Side-chain replacements in a minibinder against a Photorhabdus protein

How can a small helical protein cover a surface that mixes charged groups with aromatic and aliphatic side chains? Burying nonpolar surface is generally favorable, but a charge stripped of water needs a polar partner in return. That is the problem posed by this site on a protein, or possibly one domain of it, encoded in genome segment 4/17 of Photorhabdus luminescens subsp. laumondii TTO1.

Target sequence: MAILVNDNKININGHLIIFNQKIIKAIEIDNGSVLVLTDIPIGDDGLNNLFSYTNNGEFLWQIEPSDLQKEGQISYPYEGLNVVEGQYFVVDFYGRRIFFDPHTGLFLSRDVVK

Starting minibinder, 85 residues: NKPLSEYSFEEQLGMFRSAIYAMDDENEIQRHAEHFLKGVGKAFTLSEHGRVLGEYAKVVRSPRVYEKIYRAALKAAGLIPENAN

Predicted starting complex, target first:
């Protein structure tokens, strides 16, 4: 698996994907798919800045927006992406860890909708 | 939830600490620190900026990266121009 990141471009096994923003971080998960976190300046309207692609560069999913990202009229993007002990999470502007399934992009803290 | 600027300084500092401790990449931490200072740092006193820098120093190992955030704090405090290097 060859994953090369340069500014707003990521090459996944020879497949080039170009984003509108700089790439902050990319993580390969256990099935070979790639998570990509992009850079959204504070105050811009781009809340769901985490994307997933297959190991051959095909789009899989974009993380859903969280009602935790919005404060009144101000929208905050995700600031970080990490994995600890096999658990994947994004870090929001308020310093909260929001855990998600890296295969689907669904938030794990929303495991029951009543 | 309310805008971050409407929380007390101690609450904002705690949120900053929680964010950078959850990150494992120095570039993510630097970028978040710059975002934080640009977003809410203009309201901080010099003492409050010192406390933010203190938390940042606990997770950063590179003096060059630390200096970049120190200058971001100076910009937020109005002590150097926003376009200064």
């Amino acid at each position: 698996m060859a994953i090369l990141v340069n500014d707003n471009k990521i090459n996944i096994n020879g497949h080039l994907i170009i984003f509108n923003q700089k790439i902050i971080k990319a993580i390969e998960i256990d099935n070979g798919s790639v998570l990509v976190l992009t850079d959204i300046p504070i105050g811009d309207d781009g809340l769901n800045n985490l994307f997933s692609y297959t190991n051959n560069g095909e789009f899989l999913w974009q993380i859903e927006p969280s009602d935790l990202q919005k404060e009144g009229q101000i929208s905050y993007p995700y600031e970080g992406l990490n994995v600890v002990e096999g658990q994947y999470f994004v870090v929001d502007f308020y310093g909260r860890r929001i855990f998600f399934d890296p295969h689907t992009g669904l938030f794990l803290s929303r495991d029951v909708v009543k | 939830n309310k805008p971050l600027s409407e929380y007390s300084f101690e609450e904002q500092l705690g949120m900053f600490r929680s964010a950078i401790y959850a990150m494992d990449d120095e570039n993510e931490i630097q970028r978040h620190a710059e975002h934080f200072l640009k977003g809410v740092g203009k309201a901080f006193t010099l003492s409050e900026h010192g406390r933010v820098l203190g938390e940042y120093a606990k997770v950063v190992r590179s003096p060059r990266v630390y200096e970049k955030i120190y200058r971001a704090a100076l910009k937020a405090a109005g002590l150097i121009p926003e376009n200064a290097n």

All structures and outcomes here are computed predictions, not laboratory measurements. Each design makes one replacement in the parent sequence, meaning the best design so far, and is compared with it.

Design 1. Q: The binder's loop residue Asp25 only grazes the target's Lys25. Is there any binding penalty from D25L? A: Yes, a large one is predicted, and the parent sequence stays. Leucine rests against that lysine, but the binder shifts and its Glu28 loses contact with the target's Gly80. Removing a negative charge near a lysine may cost more than the nonpolar contact returns.

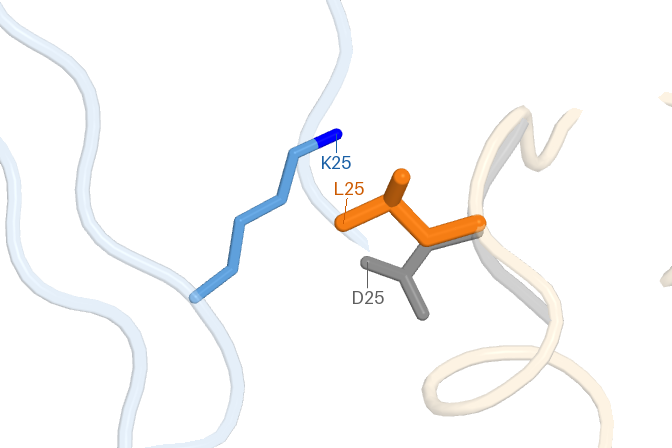
Close-up of D25L with the target's Lys25, showing the old side chain in gray, the new one in orange and the target in blue. Here and below, any dashes link polar atoms that lie close in one sampled model; some don't hold up in repeat predictions, and the text doesn't count them.

Design 2. Q: His35, in the binder's second helix, touches the target's Ile42 and hydrogen-bonds to its Glu79. With H35R, is binding tightened or loosened? A: Tightened, according to the prediction, and H35R enters the parent sequence. Arginine forms salt bridges with the target's Asp39 and Glu79, hydrogen-bonds to its Ile40 backbone and lies against its Ile42 and Phe93. A longer, reliably positive side chain probably suits this acidic pair. Elsewhere, binder Ser18 gains a hydrogen bond to the backbone of target Val113, and binder Phe36 meets target Phe93.

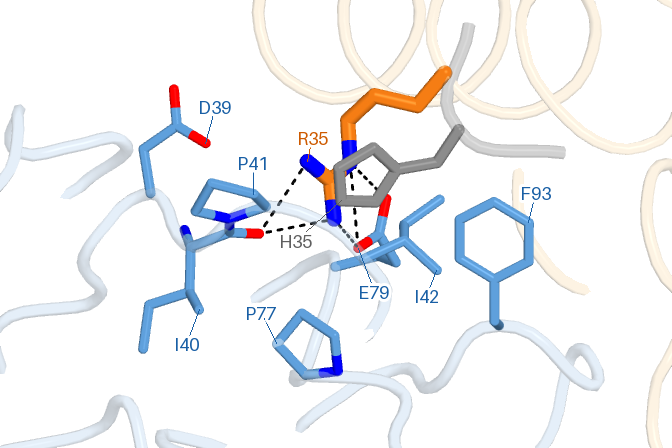
Close-up of H35R with target residues including Asp39, Ile40, Ile42, Glu79 and Phe93.

Design 3. Q: Ser47, in the binder's third helix, has no lasting contact with the target. Should S47E be avoided? A: Not necessarily; it is predicted to be neutral, though it is not carried forward. Glutamate finds no partner either, so its charge probably matters little to the interface.

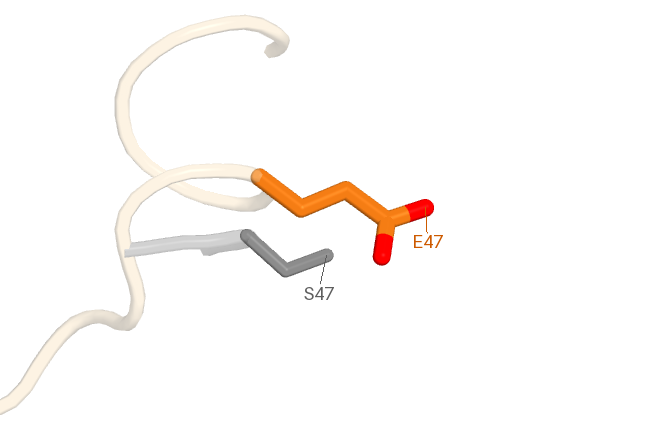
Close-up of S47E, with no target residue near enough to draw.

Design 4. Q: Arg51, also in the binder's third helix, does not engage the target. Does binding rise after R51E? A: No, predicted binding stays flat, and the parent sequence is unchanged. Glutamate likewise stays off the interface, which may explain why even a charge reversal is tolerated.

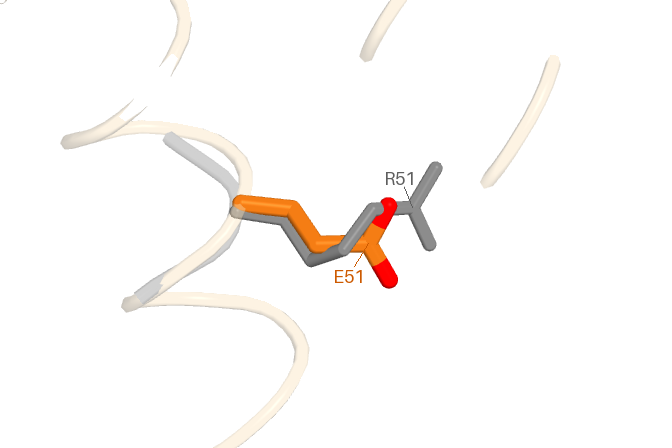
Close-up of R51E, with no target residue within drawing range.

Design 5. Q: The binder's loop residue Met23 nestles against the target's Glu79 and Val91. Is binding lower or higher after M23G? A: Much lower in the prediction, so methionine stays. The variant cannot be placed on the target with confidence, leaving no new contacts to describe. Glycine probably both removes useful packing and makes the loop more flexible.

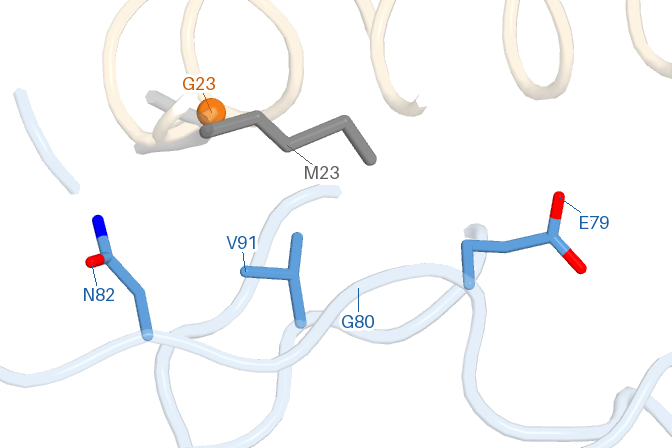
Close-up of M23G, with the variant laid onto the earlier design's pose beside the target's Glu79, Gly80, Asn82 and Val91.

Design 6. Q: The binder's Arg35 bridges the target's Asp39 and Glu79 and contacts its Ile40, Ile42 and Phe93. Would passing over R35L mean missing a better binder? A: No, predicted binding declines, and arginine is kept. Leucine retains only the contact with target Phe93. Binder Pro3 and Leu4 pick up contacts with target Glu71, but these apparently cannot make up for the lost salt bridges and backbone hydrogen bond.

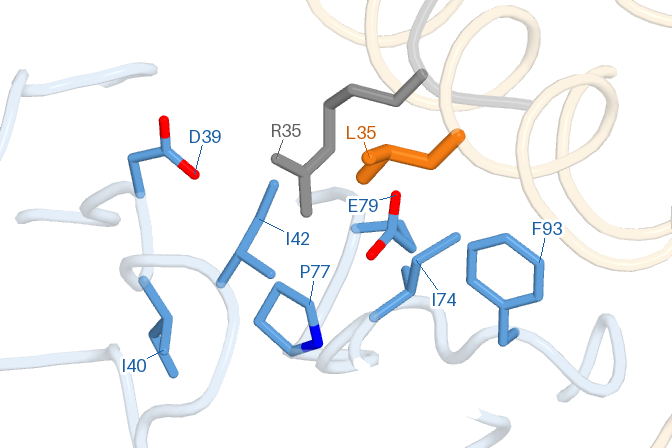
Close-up of R35L with target residues including Asp39, Ile40, Ile42, Glu79 and Phe93.

Design 7. Q: Asn1, in the binder's opening loop, touches the target's Tyr94 and hydrogen-bonds to its Arg96 and, through the binder backbone, its Glu71. Is there any binding penalty from N1S? A: None is predicted, and no bonus either, so asparagine remains. Serine still touches the target's Tyr94 and hydrogen-bonds to its Asp67 and Arg96. One small polar residue seems able to stand in for another.

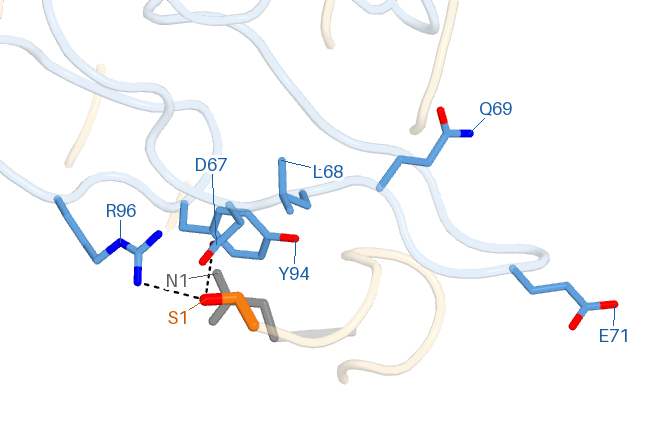
Close-up of N1S with target residues including Asp67, Glu71, Tyr94 and Arg96.

Design 8. Q: Val40, in the binder's second helix, makes no consistent contact with the target. With V40L, is binding tightened or loosened? A: Seemingly neither, as modelled, and the parent sequence stands. Leucine does not engage the target either, so its extra bulk presumably buries nothing new at the interface.

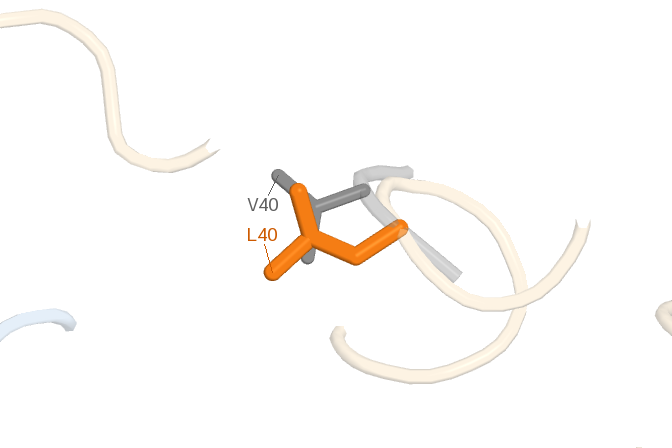
Close-up of V40L, with no target residue close enough to show.

Design 9. Q: Arg31, in the binder's second helix, lies against the target's Ile24 and forms salt bridges with its Asp39 and Glu79. Should R31F be avoided? A: Yes, predicted binding drops, and arginine stays. Phenylalanine contacts the target's Lys22 and Ile24, and binder Glu28 also reaches that isoleucine. The added packing is probably a poor exchange for charge pairing with the two carboxylates.

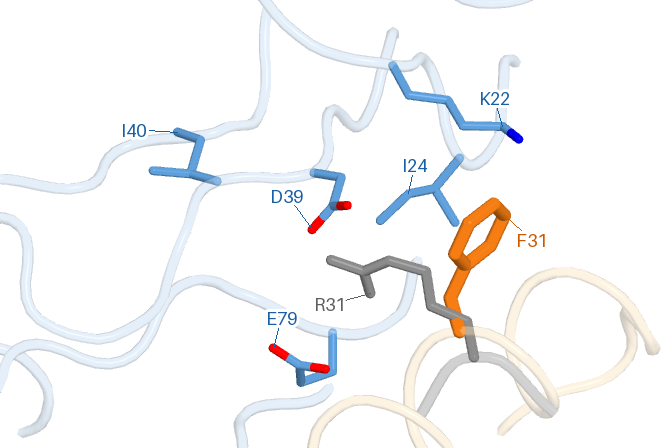
Close-up of R31F with the target's Lys22, Ile24, Asp39, Ile40 and Glu79.

Design 10. Q: Tyr21, in the binder's first helix, brushes the target's Val113 and Lys114. Does binding rise after Y21F? A: No, computed binding is level, and the replacement is not kept. Phenylalanine makes only a glancing contact with target Val113, and the missing hydroxyl appears to have contributed little.

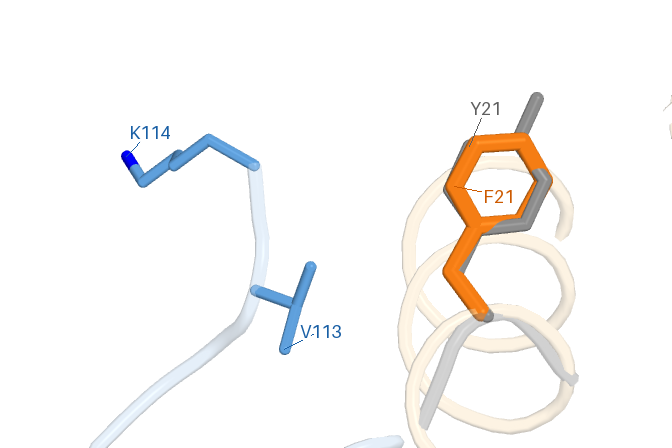
Close-up of Y21F with the target's Val113 and Lys114.

Design 11. Q: Pro3, in the binder's opening loop, rests on the target's Ile74. Is binding lower or higher after P3G? A: Neither; the prediction is essentially the same, and proline stays. Glycine only skims the target's Ile74, Tyr76 and Tyr94. However, binder Asn1 now touches target Gly72 and Gln73, and the backbones of binder Lys2 and target Gly72 share a hydrogen bond. The loop may recover through its other residues what it loses with the ring.

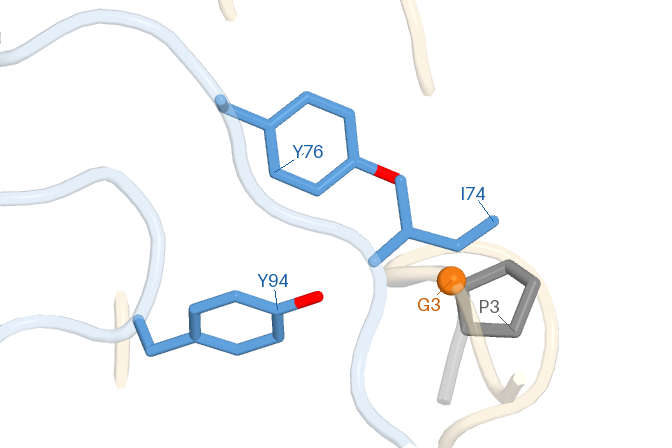
Close-up of P3G with the target's Ile74, Tyr76 and Tyr94.

Design 12. Q: Gly39, in the binder's second helix, has no persistent contact with the target. Would passing over G39L mean missing a better binder? A: Yes, it is predicted to bind better, and it joins H35R in the parent sequence. Leucine reaches the target's Tyr76 and Phe93, probably covering aromatic surface that glycine leaves open. Leucine also favors a helix more than glycine does, which may help.

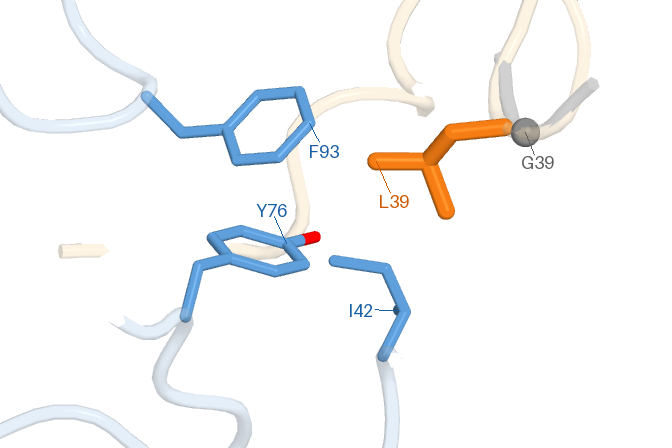
Close-up of G39L with the target's Ile42, Tyr76 and Phe93.

Design 13. Q: In the updated parent sequence, the binder's Ser47 still lacks a target partner. Is there any binding penalty from S47E in this setting? A: The prediction shows neither penalty nor bonus, and serine stays. Glutamate again makes no lasting contact, consistent with a position outside the interface.

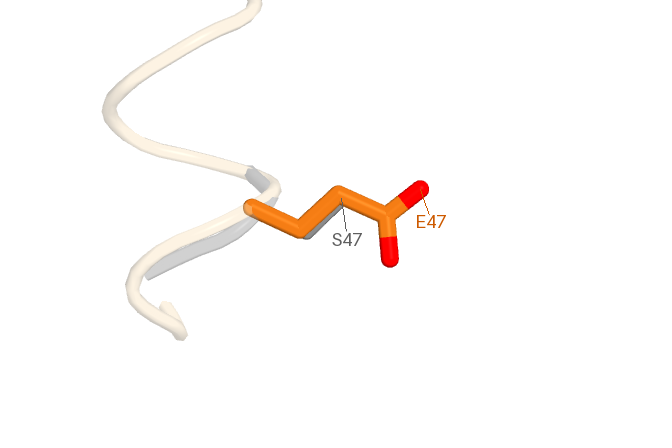
Close-up of S47E, with no target residue near enough to appear.

Design 14. Q: The binder's Asn1 now touches the target's Tyr94 and hydrogen-bonds to its Arg96 and its Leu68 backbone. With N1D, is binding tightened or loosened? A: Neither, by the look of the prediction, so the parent sequence holds. Aspartate keeps the tyrosine contact, forms a salt bridge with target Arg96 and hydrogen-bonds through its own backbone to target Gln73. At a chain end that is probably mobile and well solvated, a salt bridge may be worth no more than a hydrogen bond.

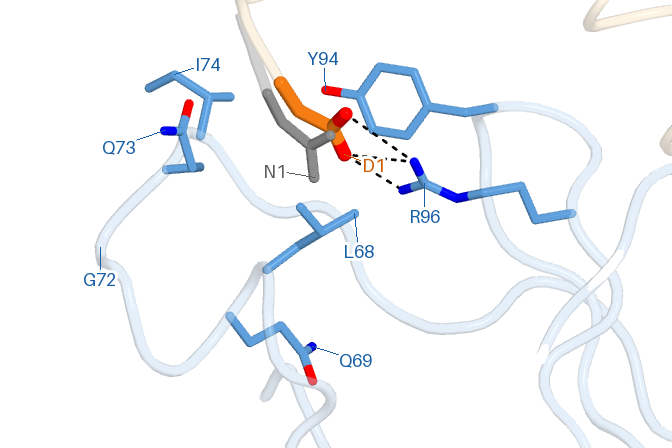
Close-up of N1D with target residues including Leu68, Gln73, Tyr94 and Arg96.

Design 15. Q: Tyr56, in the binder's third helix, makes no regular contact with the target. Should Y56A be avoided? A: No, it boosts predicted binding and is added to the parent sequence. Alanine does not engage the target either, so the contacts do not explain the gain. An effect on the binder's own fold is possible, but that is conjecture.

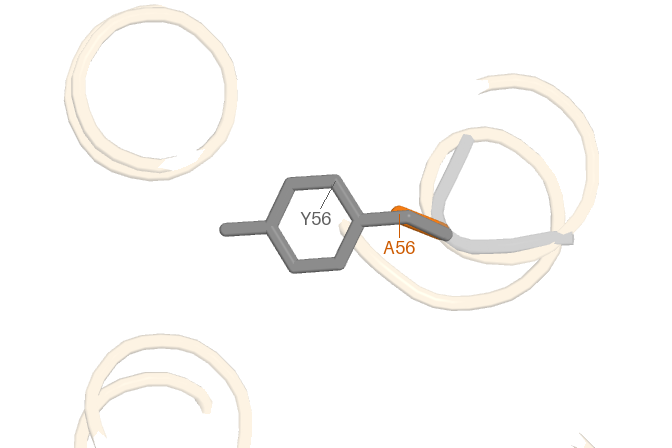
Close-up of Y56A, with no target residue close enough to draw.

Design 16. Q: Glu28, in the binder's second helix, forms a salt bridge with the target's Lys25, touches its Gly80 and hydrogen-bonds to its Leu81 backbone. Does binding rise after E28W? A: No, predicted binding falls steeply, and glutamate is retained. Tryptophan lies against the target's Ile24, Lys25 and Leu81 but makes neither polar interaction. Binder Ser18 loses its bond to target Val113, binder Met23 leaves target Val91, and binder Asn1 trades target Gln73 for Leu68. The bulky ring probably removes a polar anchor and unsettles the wider fit.

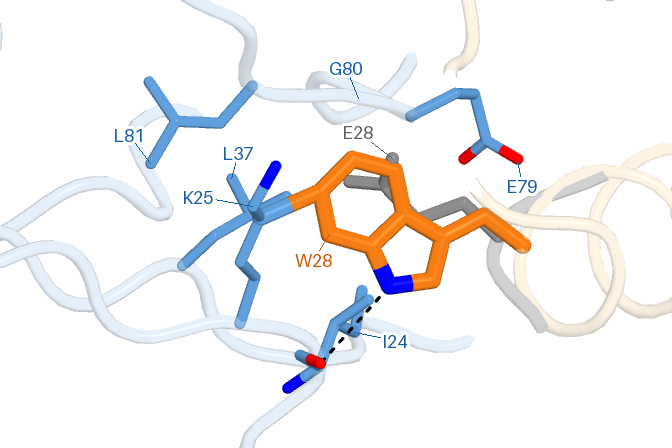
Close-up of E28W with target residues including Ile24, Lys25, Gly80 and Leu81.

Design 17. Q: Ala19, in the binder's first helix, lightly contacts the target's Val91, Asp92 and Gly95. Is binding lower or higher after A19L? A: Lower, as computed, so alanine stays. Leucine presses on the target's Glu79, Val91 and Phe93, while binder Met23 loses target Val91 and binder Glu28 loses target Gly80. Binder Asn1 also switches from target Gln73 to Leu68. The larger side chain may act as a wedge, gaining contacts at its neighbors' expense.

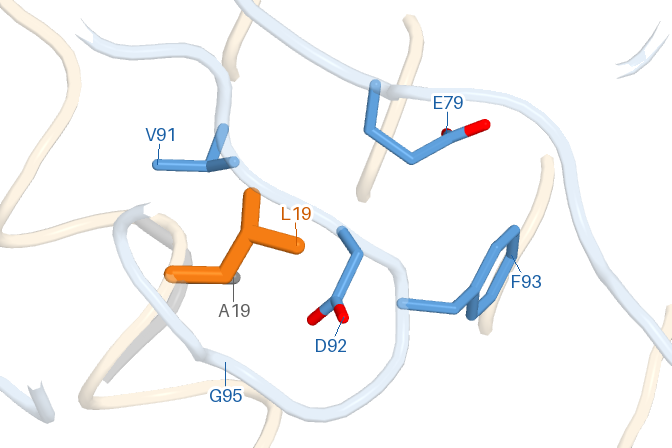
Close-up of A19L with the target's Glu79, Val91, Asp92, Phe93 and Gly95.

Design 18. Q: The binder's loop residue Lys2 hydrogen-bonds through its backbone to the target's Tyr94. Would passing over K2Y mean missing a better binder? A: No, it is expected to bind about the same, and it is not kept. Tyrosine has no stable target contact, and binder Asn1 lets go of target Gln73, Tyr94 and Arg96. Binder Pro3 meanwhile settles on target Tyr76 and Phe93, which may offset those losses.

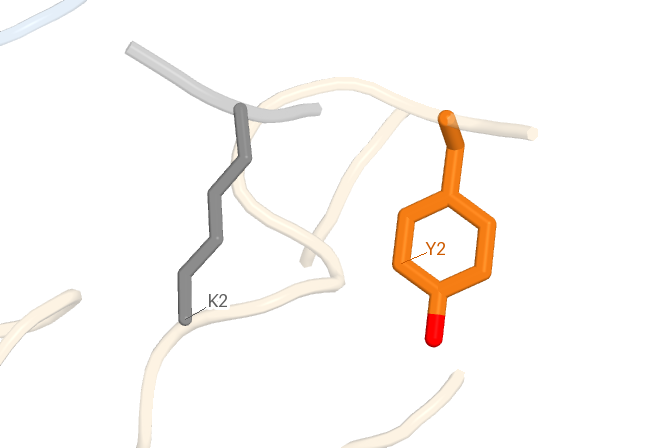
Close-up of K2Y, with the old binder laid onto the new pose and no target residue near enough to draw.

The best design overall carries H35R, G39L and Y56A. It is predicted to bind far better than the starting sequence, and its interface is modelled with confidence.

Final sequence: NKPLSEYSFEEQLGMFRSAIYAMDDENEIQRHAERFLKLVGKAFTLSEHGRVLGEAAKVVRSPRVYEKIYRAALKAAGLIPENAN

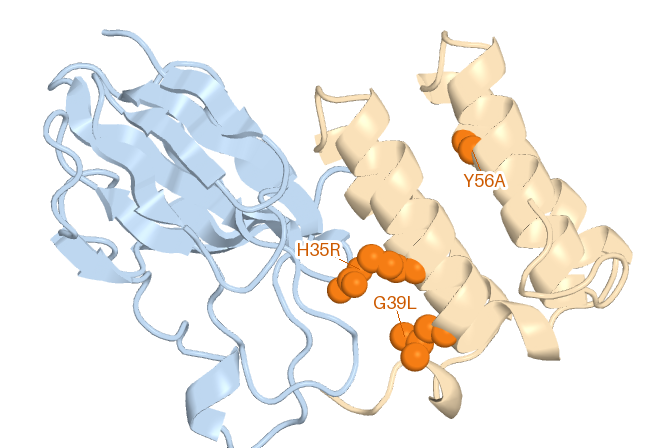
The whole final complex, with the target in pale blue, the binder in pale orange and the side chains that differ from the start as orange spheres.

What does this target want from a binder? The predictions favor matched charges along the binder's second helix: arginines at positions 31 and 35 for the target's Asp39 and Glu79, and glutamate at 28 for the target's Lys25 and Leu81 backbone. They favor nonpolar side chains where there is room, with binder Leu39 on target Tyr76 and Phe93, and binder Met23 on target Glu79 and Val91. In the binder, alanine is preferred to leucine at 19 and, for reasons the contacts do not reveal, to tyrosine at 56.

The replacements tried at binder positions 1, 2, 3, 21, 40, 47 and 51 make little predicted difference. What the predictions argue against is reducing the binder's Met23 to glycine, crowding its position 19, or exchanging its charged residues at 25, 28, 31 and 35 for hydrophobic ones, even when the new side chain finds something to touch.